# Mutating a helical minibinder against a GntR family regulator

The starting design is a 65-residue minibinder whose two helices lie against a GntR family transcriptional regulator from Erysipelotrichales.

Target sequence: MKIDINNSTPIYEQIYKQLLEYITTGLMQANDKLPSVRELSSSIHINPNTVVKAYRLLEEQGFIYSLPGKGSFVSSKQNVQTKLFLQQINELSLEIVNKSKYIGMNFEELCQLLKQTWEDK

Starting binder: SEEAEREAEQQVVQLWLQFIEQVRAILRRAARDGLSEEEVQRLIRRARADYPRAVRRVRRRARQQ

In silico complex, binder last:
């Protein structure tokens, strides 16, 4: 794992992004155990609280789960895929709104278009 | 000792990163050579069996020092 202290990206976010890559690309699978906070912080020479922050963010988003006394583990494949789709839907929704407003569509016209698309699939 | 424990913690993470790279290599080979999903999972399962054994050995040695 590569951490750049001089990067403008916070260290916890660099940890989070690399772990998220392992999970979402299938390099880590459901129920795989992550290194402990102590092990990871010791290996990359950072404050344990920074690792805790990254692990907490992954857990809040449903990519990992914790078992008291046993550690942190990758969530089931269904949970990971659902969270990934929700993030993608949010991004696409912003694009839809921006383009709709640009061409002068009102909200009701956009809702009708989405309803028709939903019913056609 | 504290030094032995710290060294073991770093070794565990190195083994974990090596395991990640093993899985990455398996997935690249599967894409290149058209391996079946069953063959891919067999290869990954073997890497998964070997990794925890190596971790337990590292942790046991550290406790004895």
């Amino acid at each position: 794992m590569k951490i750049d202290i001089n990067n403008s990206t916070p260290i916890y976010e660099q940890i989070y992004k690399q772990l998220l890559e392992y999970i979402t690309t299938g390099l880590m699978q459901a129920n795989d155990k992550l290194p402990s906070v102590r092990e990871l912080s010791s290996s990359i020479h950072i404050n344990p609280n920074t690792v805790v922050k990254a692990y907490r963010l992954l857990e809040e988003q449903g990519f990992i789960y914790s078992l008291p006394g046993k550690g942190s583990f990758v969530s089931s494949k269904q949970n990971v895929q659902t969270k990934l789709f929700l993030q993608q839907i949010n991004e696409l929704s912003l694009e839809i709104v921006n383009k709709s407003k640009y061409i002068g569509m009102n909200f009701e016209e956009l809702c009708q278009l989405l309803k028709q698309t939903w019913e056609d699939k | 000792s504290e030094e032995a424990e710290r060294e073991a913690e770093q070794q565990v993470v190195q083994l974990w990163l090596q395991f990640i790279e093993q899985v990455r290599a398996i997935l690249r080979r599967a894409a290149r050579d058209g391996l079946s999903e069953e063959e891919v999972q067999r290869l990954i399962r073997r890497a998964r069996a070997d990794y925890p054994r190596a971790v337990r050995r590292v942790r046991r040695r550290a406790r004895q020092q």

Helix 1 supplies most of the interface. In its middle, binder Trp16 and Ile20 cover a hydrophobic patch around target Tyr22 and Met28. Nearer its beginning, binder Glu9, Val12 and Val13 meet the target helix bearing Arg38 and Glu39. From helix 2, Arg48 and Arg59 form salt bridges with target Asp32 and Glu39, respectively.

All structures and binding outcomes here are computational estimates, and none has been measured. Each step starts from the best design so far, called the reference.

## Step 1: Glutamate in place of Asp33

Binder Asp33, on helix 1, has no stable contact with the target. With glutamate, predicted affinity is essentially unchanged. The longer side chain keeps the charge and still finds no partner, and the starting design remains the reference.

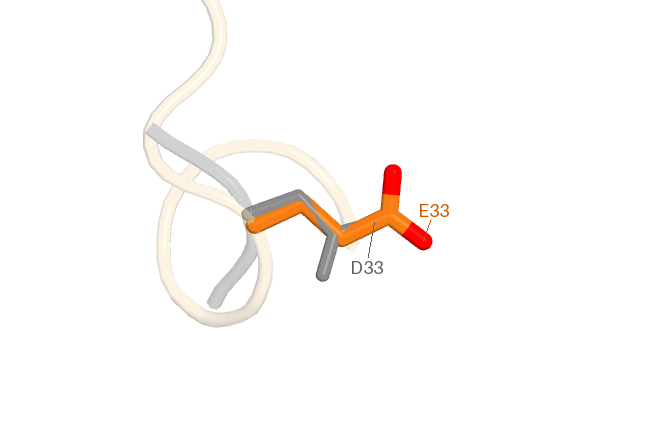
Glutamate in place of Asp33, with the old side chain gray and the new one orange; target residues, blue in close-ups, are too distant to appear. The close-ups each come from a single predicted structure, whose polar contacts are dashed; the text follows the consensus of the predictions, so the two can differ.

## Step 2: Leucine in place of Ile20, methionine in place of Leu27, asparagine in place of Gln41

Binder Ile20 rests against target Tyr22, Leu27 and Met28. The binder's own Leu27 grazes target Thr25 and Leu27, while Gln41, on helix 2, brushes target Gln29.

Together the mutations are expected to reduce affinity, and they are dropped. Met27 settles against target Leu27, but Leu20 loses target Met28 and Asn41 touches nothing consistently. Isoleucine's branching may fit the patch better, though its contribution is not isolated.

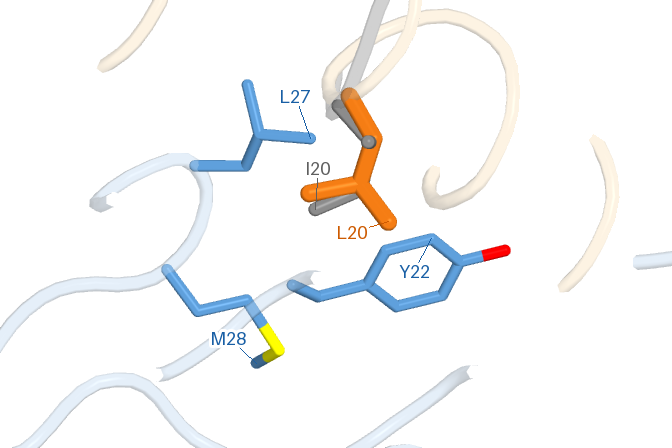
Leucine in place of Ile20, beside target Tyr22, Leu27 and Met28.

## Step 3: Asparagine in place of Arg6, histidine in place of Val13, arginine in place of Phe19

On helix 1, Val13 nestles among target Glu39, Leu40 and Ser43. Binder Arg6 and Phe19 only skim target Ser42 and Asp32, respectively.

The result is a predicted loss, so the reference stands. Asn6 has no partner, and Arg19 forms a salt bridge with target Asp32. His13 keeps target Ser43 and hydrogen-bonds to the backbone of target Met1, but leaves Glu39 and Leu40. Binder Leu17 and Ile20 also lose target Met1 and Met28, suggesting that the new polar contacts do not repay the disturbed packing.

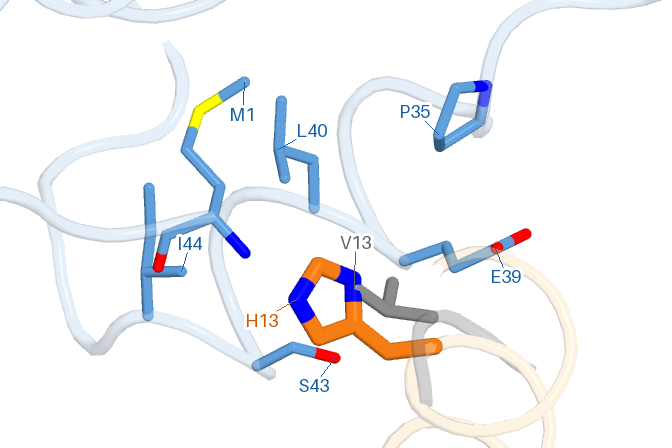
Histidine in place of Val13, with target Met1, Pro35, Glu39, Leu40, Ser43 and Ile44.

## Step 4: Tyrosine in place of Phe19

Binder Phe19 makes only glancing contact with target Asp32. Predicted affinity increases with tyrosine, and this variant becomes the reference.

Tyr19 lies against target Asp32 and hydrogen-bonds to it, so the added hydroxyl, a good donor for a carboxylate, probably explains the gain. Elsewhere, binder Ile44 meets target Gln29, while binder Arg24 loses its salt bridge to target Glu21.

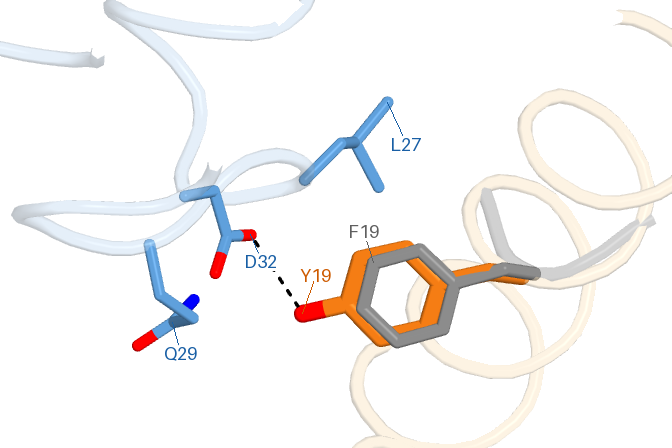
Tyrosine in place of Phe19, near target Leu27, Gln29 and Asp32.

## Step 5: Proline in place of Glu5, phenylalanine in place of Ile20, aspartate in place of Glu37

In the reference, binder Glu5 and Glu37 form salt bridges with target Arg38 and Lys77, respectively. Binder Ile20 covers target Tyr22, Leu27 and Met28.

Predicted affinity decreases sharply, and the set is discarded. The variant cannot be placed reliably on the target, so its contacts are unknown. Proline could disrupt helix 1, and phenylalanine could crowd the hydrophobic patch, but neither is tested alone.

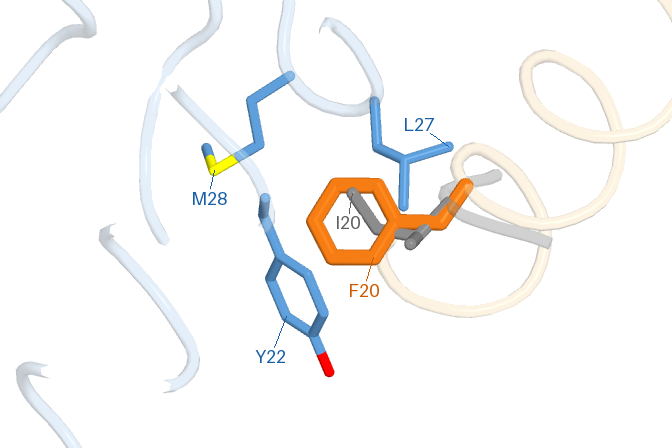
Phenylalanine in place of Ile20, with target Tyr22, Leu27 and Met28.

## Step 6: Aspartate in place of Glu9

Binder Glu9 lies along target Arg38, Glu39 and Ser42, with a salt bridge to the arginine and a hydrogen bond to the serine. Shortening it is expected to enhance affinity, and Asp9 is carried forward.

Aspartate keeps the salt bridge, gives up target Ser42 and sits close to the like-charged target Glu39. Binder Glu5 also loses its bridge to target Arg38. These contacts do not explain the gain, although a shorter side chain may cost less entropy to hold still.

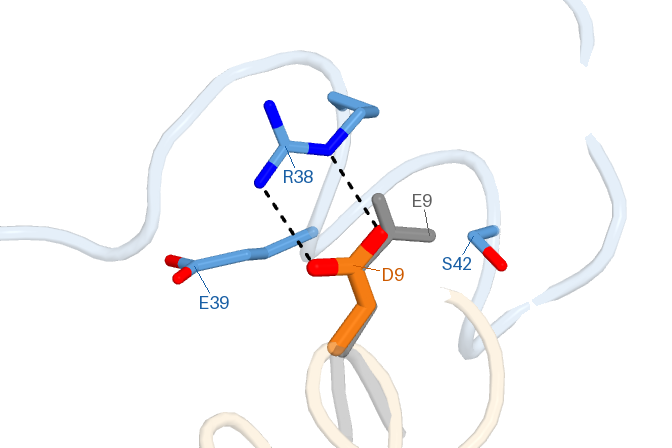
Aspartate in place of Glu9, beside target Arg38, Glu39 and Ser42.

## Step 7: Arginine in place of Val12

Binder Val12 leans on target Glu39. Arginine brings a predicted loss and is not kept.

Arg12 does form a salt bridge with target Glu39, but it also approaches target Arg38, against which binder Asp9 no longer packs. With opposite charges adjacent on the target, repulsion from one may outweigh attraction to the other.

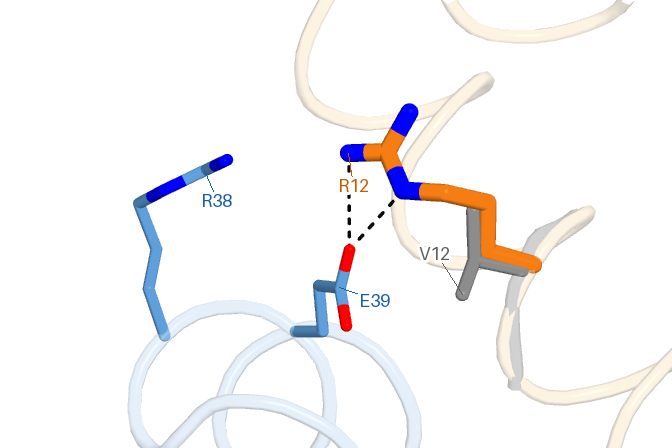
Arginine in place of Val12, next to target Arg38 and Glu39.

## Step 8: Glutamate in place of Arg46

Binder Arg46, on helix 2, does not engage the target. Reversing its charge leaves predicted affinity about level, and the reference stays. Glu46 is likewise out of contact, which probably explains the tolerance.

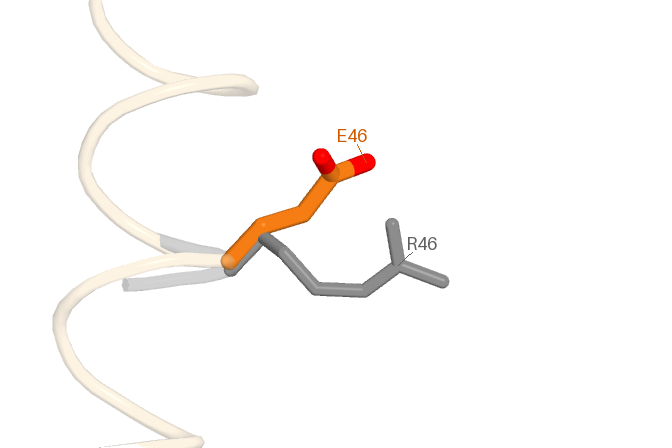
Glutamate in place of Arg46, with no target residue near enough to show.

## Step 9: Glutamate in place of Val13

Binder Val13 is now surrounded by target Pro35, Glu39, Leu40 and Ser43. Glutamate is expected to reduce affinity greatly, so valine stays.

No dependable binding arrangement emerges. The likely problem is that a carboxylate would have to shed water in a partly hydrophobic site, right beside the negative charge of target Glu39.

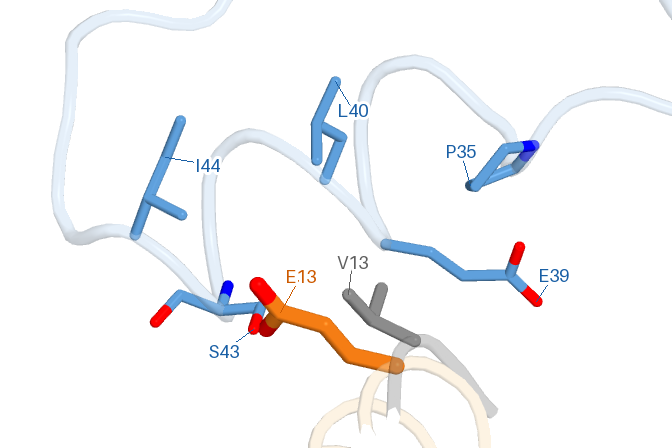
Glutamate in place of Val13, overlaid on the reference pose with target Pro35, Glu39, Leu40, Ser43 and Ile44.

## Step 10: Phenylalanine in place of both Trp16 and Tyr19, asparagine in place of Arg45

Binder Trp16 contacts target Met1, Leu19, Tyr22, Met28 and Pro35. Binder Tyr19 hydrogen-bonds to target Asp32, and Arg45, on helix 2, has no regular partner.

The combination gives a predicted gain and becomes the reference. Phe16 retains tryptophan's partners except target Met1, Phe19 rests on target Asp32 without the hydrogen bond, and Asn45 grazes target Gln29. Helix 2 gains hydrogen bonds from Gln41 to target Gln29 and from Tyr51 to the backbone of target Lys33.

A smaller central ring may let helix 2 settle more favorably, but the credit belongs to the whole set. The hydroxyl added in step 4 appears dispensable here.

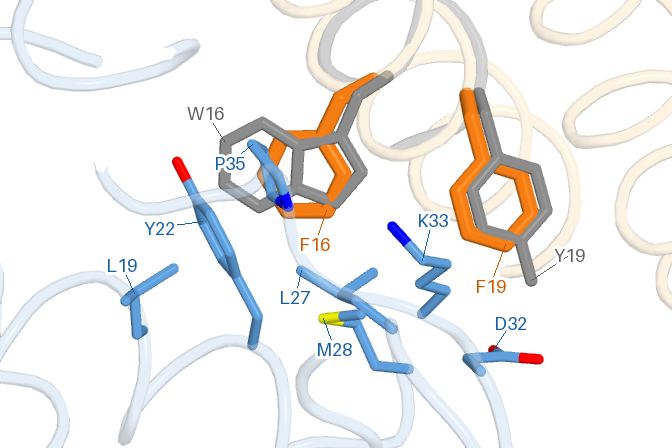
Phenylalanine in place of both Trp16 and Tyr19, with target Leu19, Tyr22, Leu27, Met28, Asp32, Lys33 and Pro35.

## Step 11: Glutamine in place of Glu5, alanine in place of Val13, glutamate in place of Val55

Binder Val13 touches target Glu39, Leu40 and Ser43, whereas binder Glu5 and Val55 have no lasting contacts. A large predicted loss follows, and the mutations are dropped.

Gln5 stays free, Ala13 retains only target Glu39, and Glu55 puts a negative charge from helix 2 near that same glutamate. Binder Phe16 and Phe19 lose target Leu19 and Asp32, respectively. Repulsion and thinner packing could both contribute.

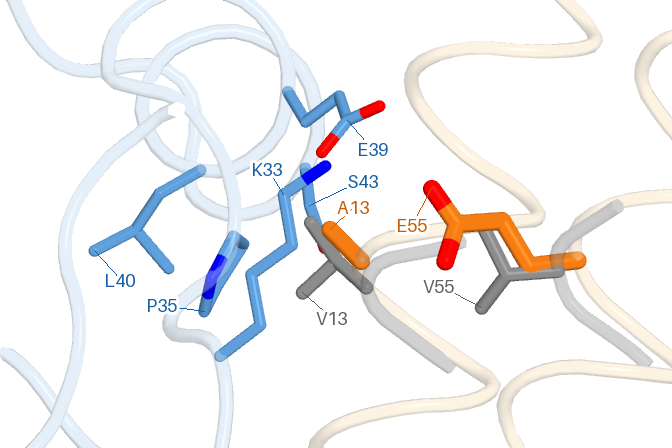
Alanine in place of Val13 and glutamate in place of Val55, with target Lys33, Pro35, Glu39, Leu40 and Ser43.

## Step 12: Phenylalanine in place of Leu27

Binder Leu27 just reaches target Thr25 and Leu27. Predicted affinity hardly moves, so leucine is retained. The ring lies against target Gly26 and Leu27, but extra contact with this peripheral loop seems to add little.

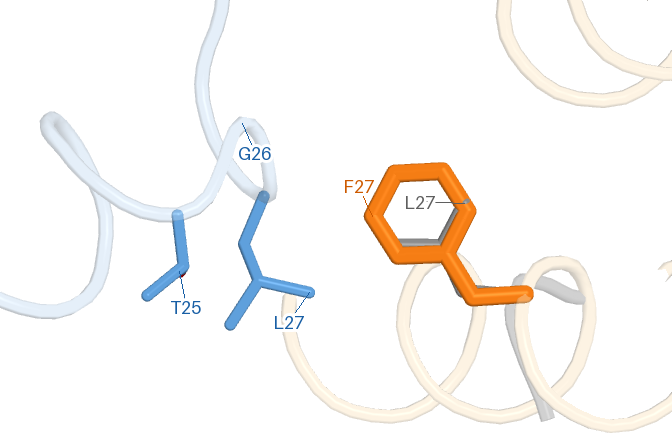
Phenylalanine in place of binder Leu27, beside target Thr25, Gly26 and Leu27.

## Step 13: Alanine in place of both Val13 and Gln22, phenylalanine in place of Leu17

Binder Val13 sits against target Glu39, Leu40 and Ser43. One helical turn away, Leu17 touches target Met1, while binder Gln22 is outside the interface.

No appreciable change in affinity is predicted, and the reference holds. Ala13 only brushes valine's partners, and Ala22 makes no contact. Phe17, however, keeps target Met1 and extends to target Leu40 and Ile44. The ring may replace packing that alanine gives up, a compensation absent from step 11.

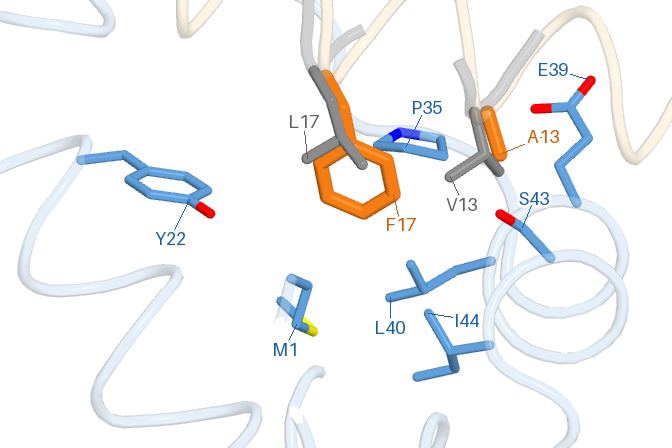
Phenylalanine in place of Leu17 and alanine in place of Val13, with target Met1, Tyr22, Pro35, Glu39, Leu40, Ser43 and Ile44.

## Step 14: Isoleucine in place of Phe16

Binder Phe16 occupies the site formed by target Leu19, Tyr22, Met28 and Pro35. With isoleucine, predicted affinity decreases steeply, and phenylalanine stays.

The modelled complex is too uncertain to read contacts from. Since tryptophan and phenylalanine both fit, the site probably needs the reach and flat face of an aromatic ring.

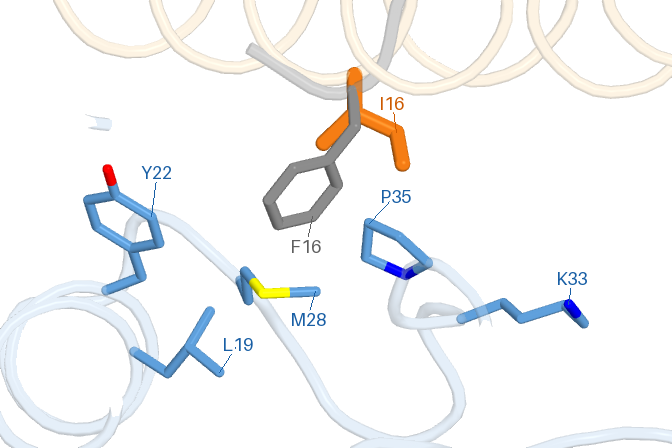
Isoleucine in place of Phe16, overlaid on the reference pose with target Leu19, Tyr22, Met28, Lys33 and Pro35.

## Step 15: Glutamate in place of Arg60

Binder Arg60, late in helix 2, has no consistent target partner. The mutation is expected to leave affinity much the same and is not adopted. Glu60 also stays clear of the target, and a new contact between binder Val13 and target Pro35 brings no evident benefit.

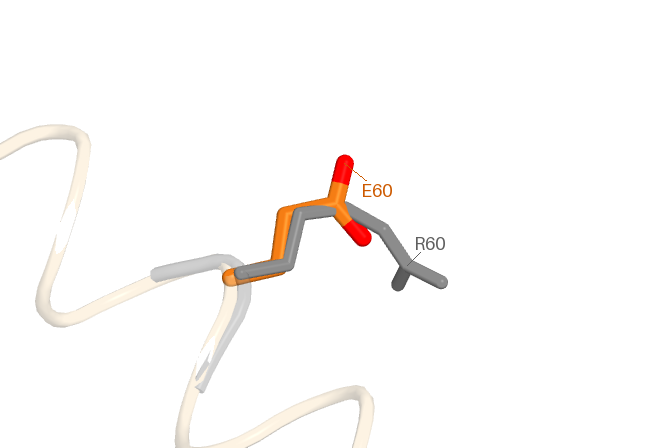
Glutamate in place of Arg60, with no target residue within drawing distance.

## Step 16: Tryptophan in place of Val23

Binder Val23, on helix 1, rests on target Leu27. Tryptophan produces a large predicted loss and is rejected. The binder no longer has a well-defined position on the target, plausibly because the bulky indole cannot fit against this loop without pushing the helix away.

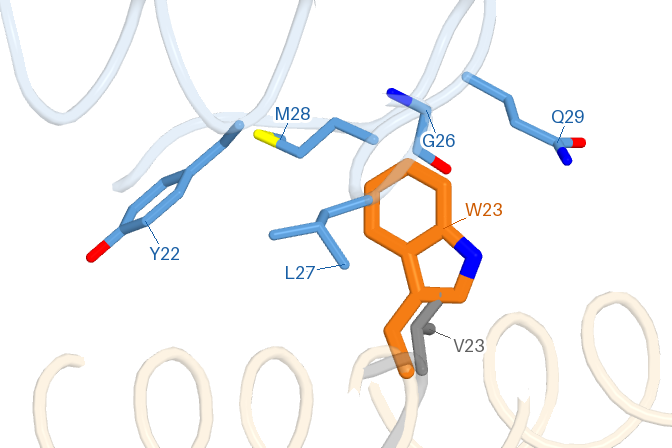
Tryptophan in place of Val23, overlaid on the reference pose with target Tyr22, Gly26, Leu27, Met28 and Gln29.

## Step 17: Glutamine in place of Glu5

Binder Glu5 has no stable target contact in the reference. Predicted affinity holds roughly steady, and glutamate is retained. Gln5 reaches target Arg38 without apparent benefit. Its neutrality alone suggests that the loss in step 11 comes mainly from the mutations at binder positions 13, 55 or both.

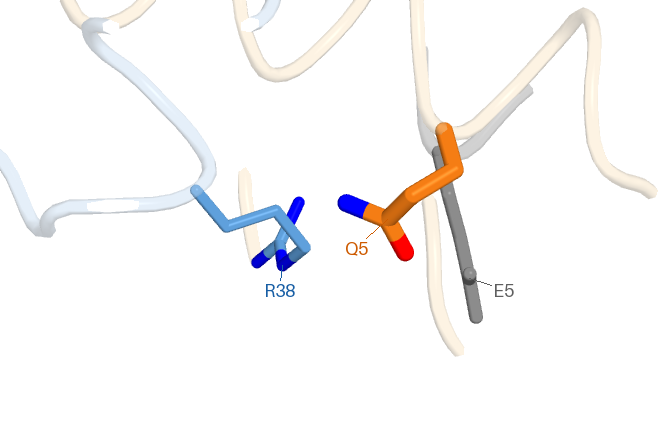
Glutamine in place of Glu5, near target Arg38.

## Step 18: Glutamate in place of Arg57

Binder Arg57, on helix 2, lies outside the interface. This charge reversal gives neither a predicted gain nor a loss, leaving the reference as it is. Glu57 also lacks a target partner, so its charge probably matters little.

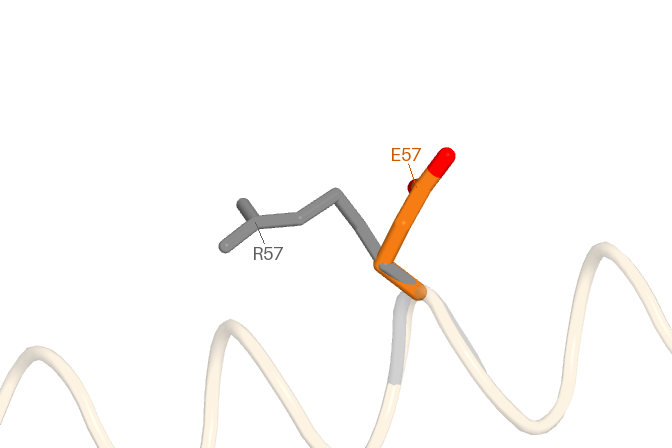
Glutamate in place of Arg57, with no target residue close enough to appear.

## The final design and what this target wants

The best design is the reference from step 10, with a large predicted gain over the start. It carries aspartate in place of Glu9, phenylalanine in place of Trp16 and asparagine in place of Arg45. Binder position 19 has returned to phenylalanine.

Final binder: SEEAEREADQQVVQLFLQFIEQVRAILRRAARDGLSEEEVQRLINRARADYPRAVRRVRRRARQQ

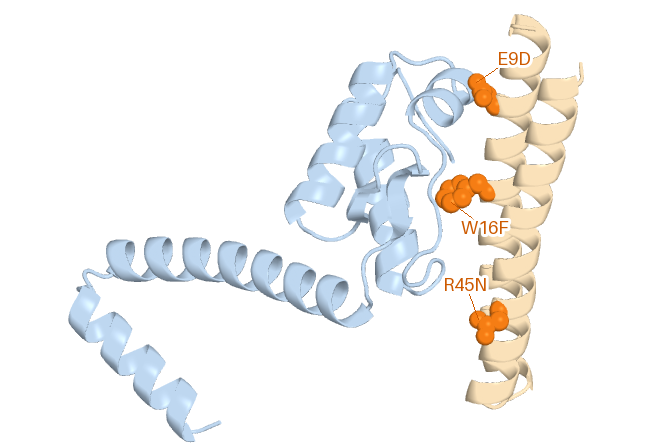
The final complex, with the target pale blue, the binder pale orange and side chains that differ from the start as orange spheres.

The predictions favor a closely fitted hydrophobic face on helix 1. It centers on an aromatic ring at binder position 16, against target Leu19, Tyr22, Met28 and Pro35. Compact branched side chains flank it: Val13 by target Leu40, and Ile20 and Val23 by target Leu27. Alanine at binder position 13 is tolerated in a combination that also enlarges position 17.

Around that face, they favor a short acid at binder position 9 for target Arg38, and phenylalanine or tyrosine at position 19 against target Asp32. In the best model, binder Gln41, Arg48 and Tyr51 make polar contacts with the target loop from Gln29 to Lys33, and binder Arg59 pairs with target Glu39.

The clearest things to avoid on the binder are glutamate at 13, isoleucine at 16, tryptophan at 23 and, less severely, arginine at 12. Proline at 5, replacements for Ile20 and an acid at 55 are suspect, though seen only in combinations. Charge reversals at 46, 57 and 60, away from the target, are expected to make little difference.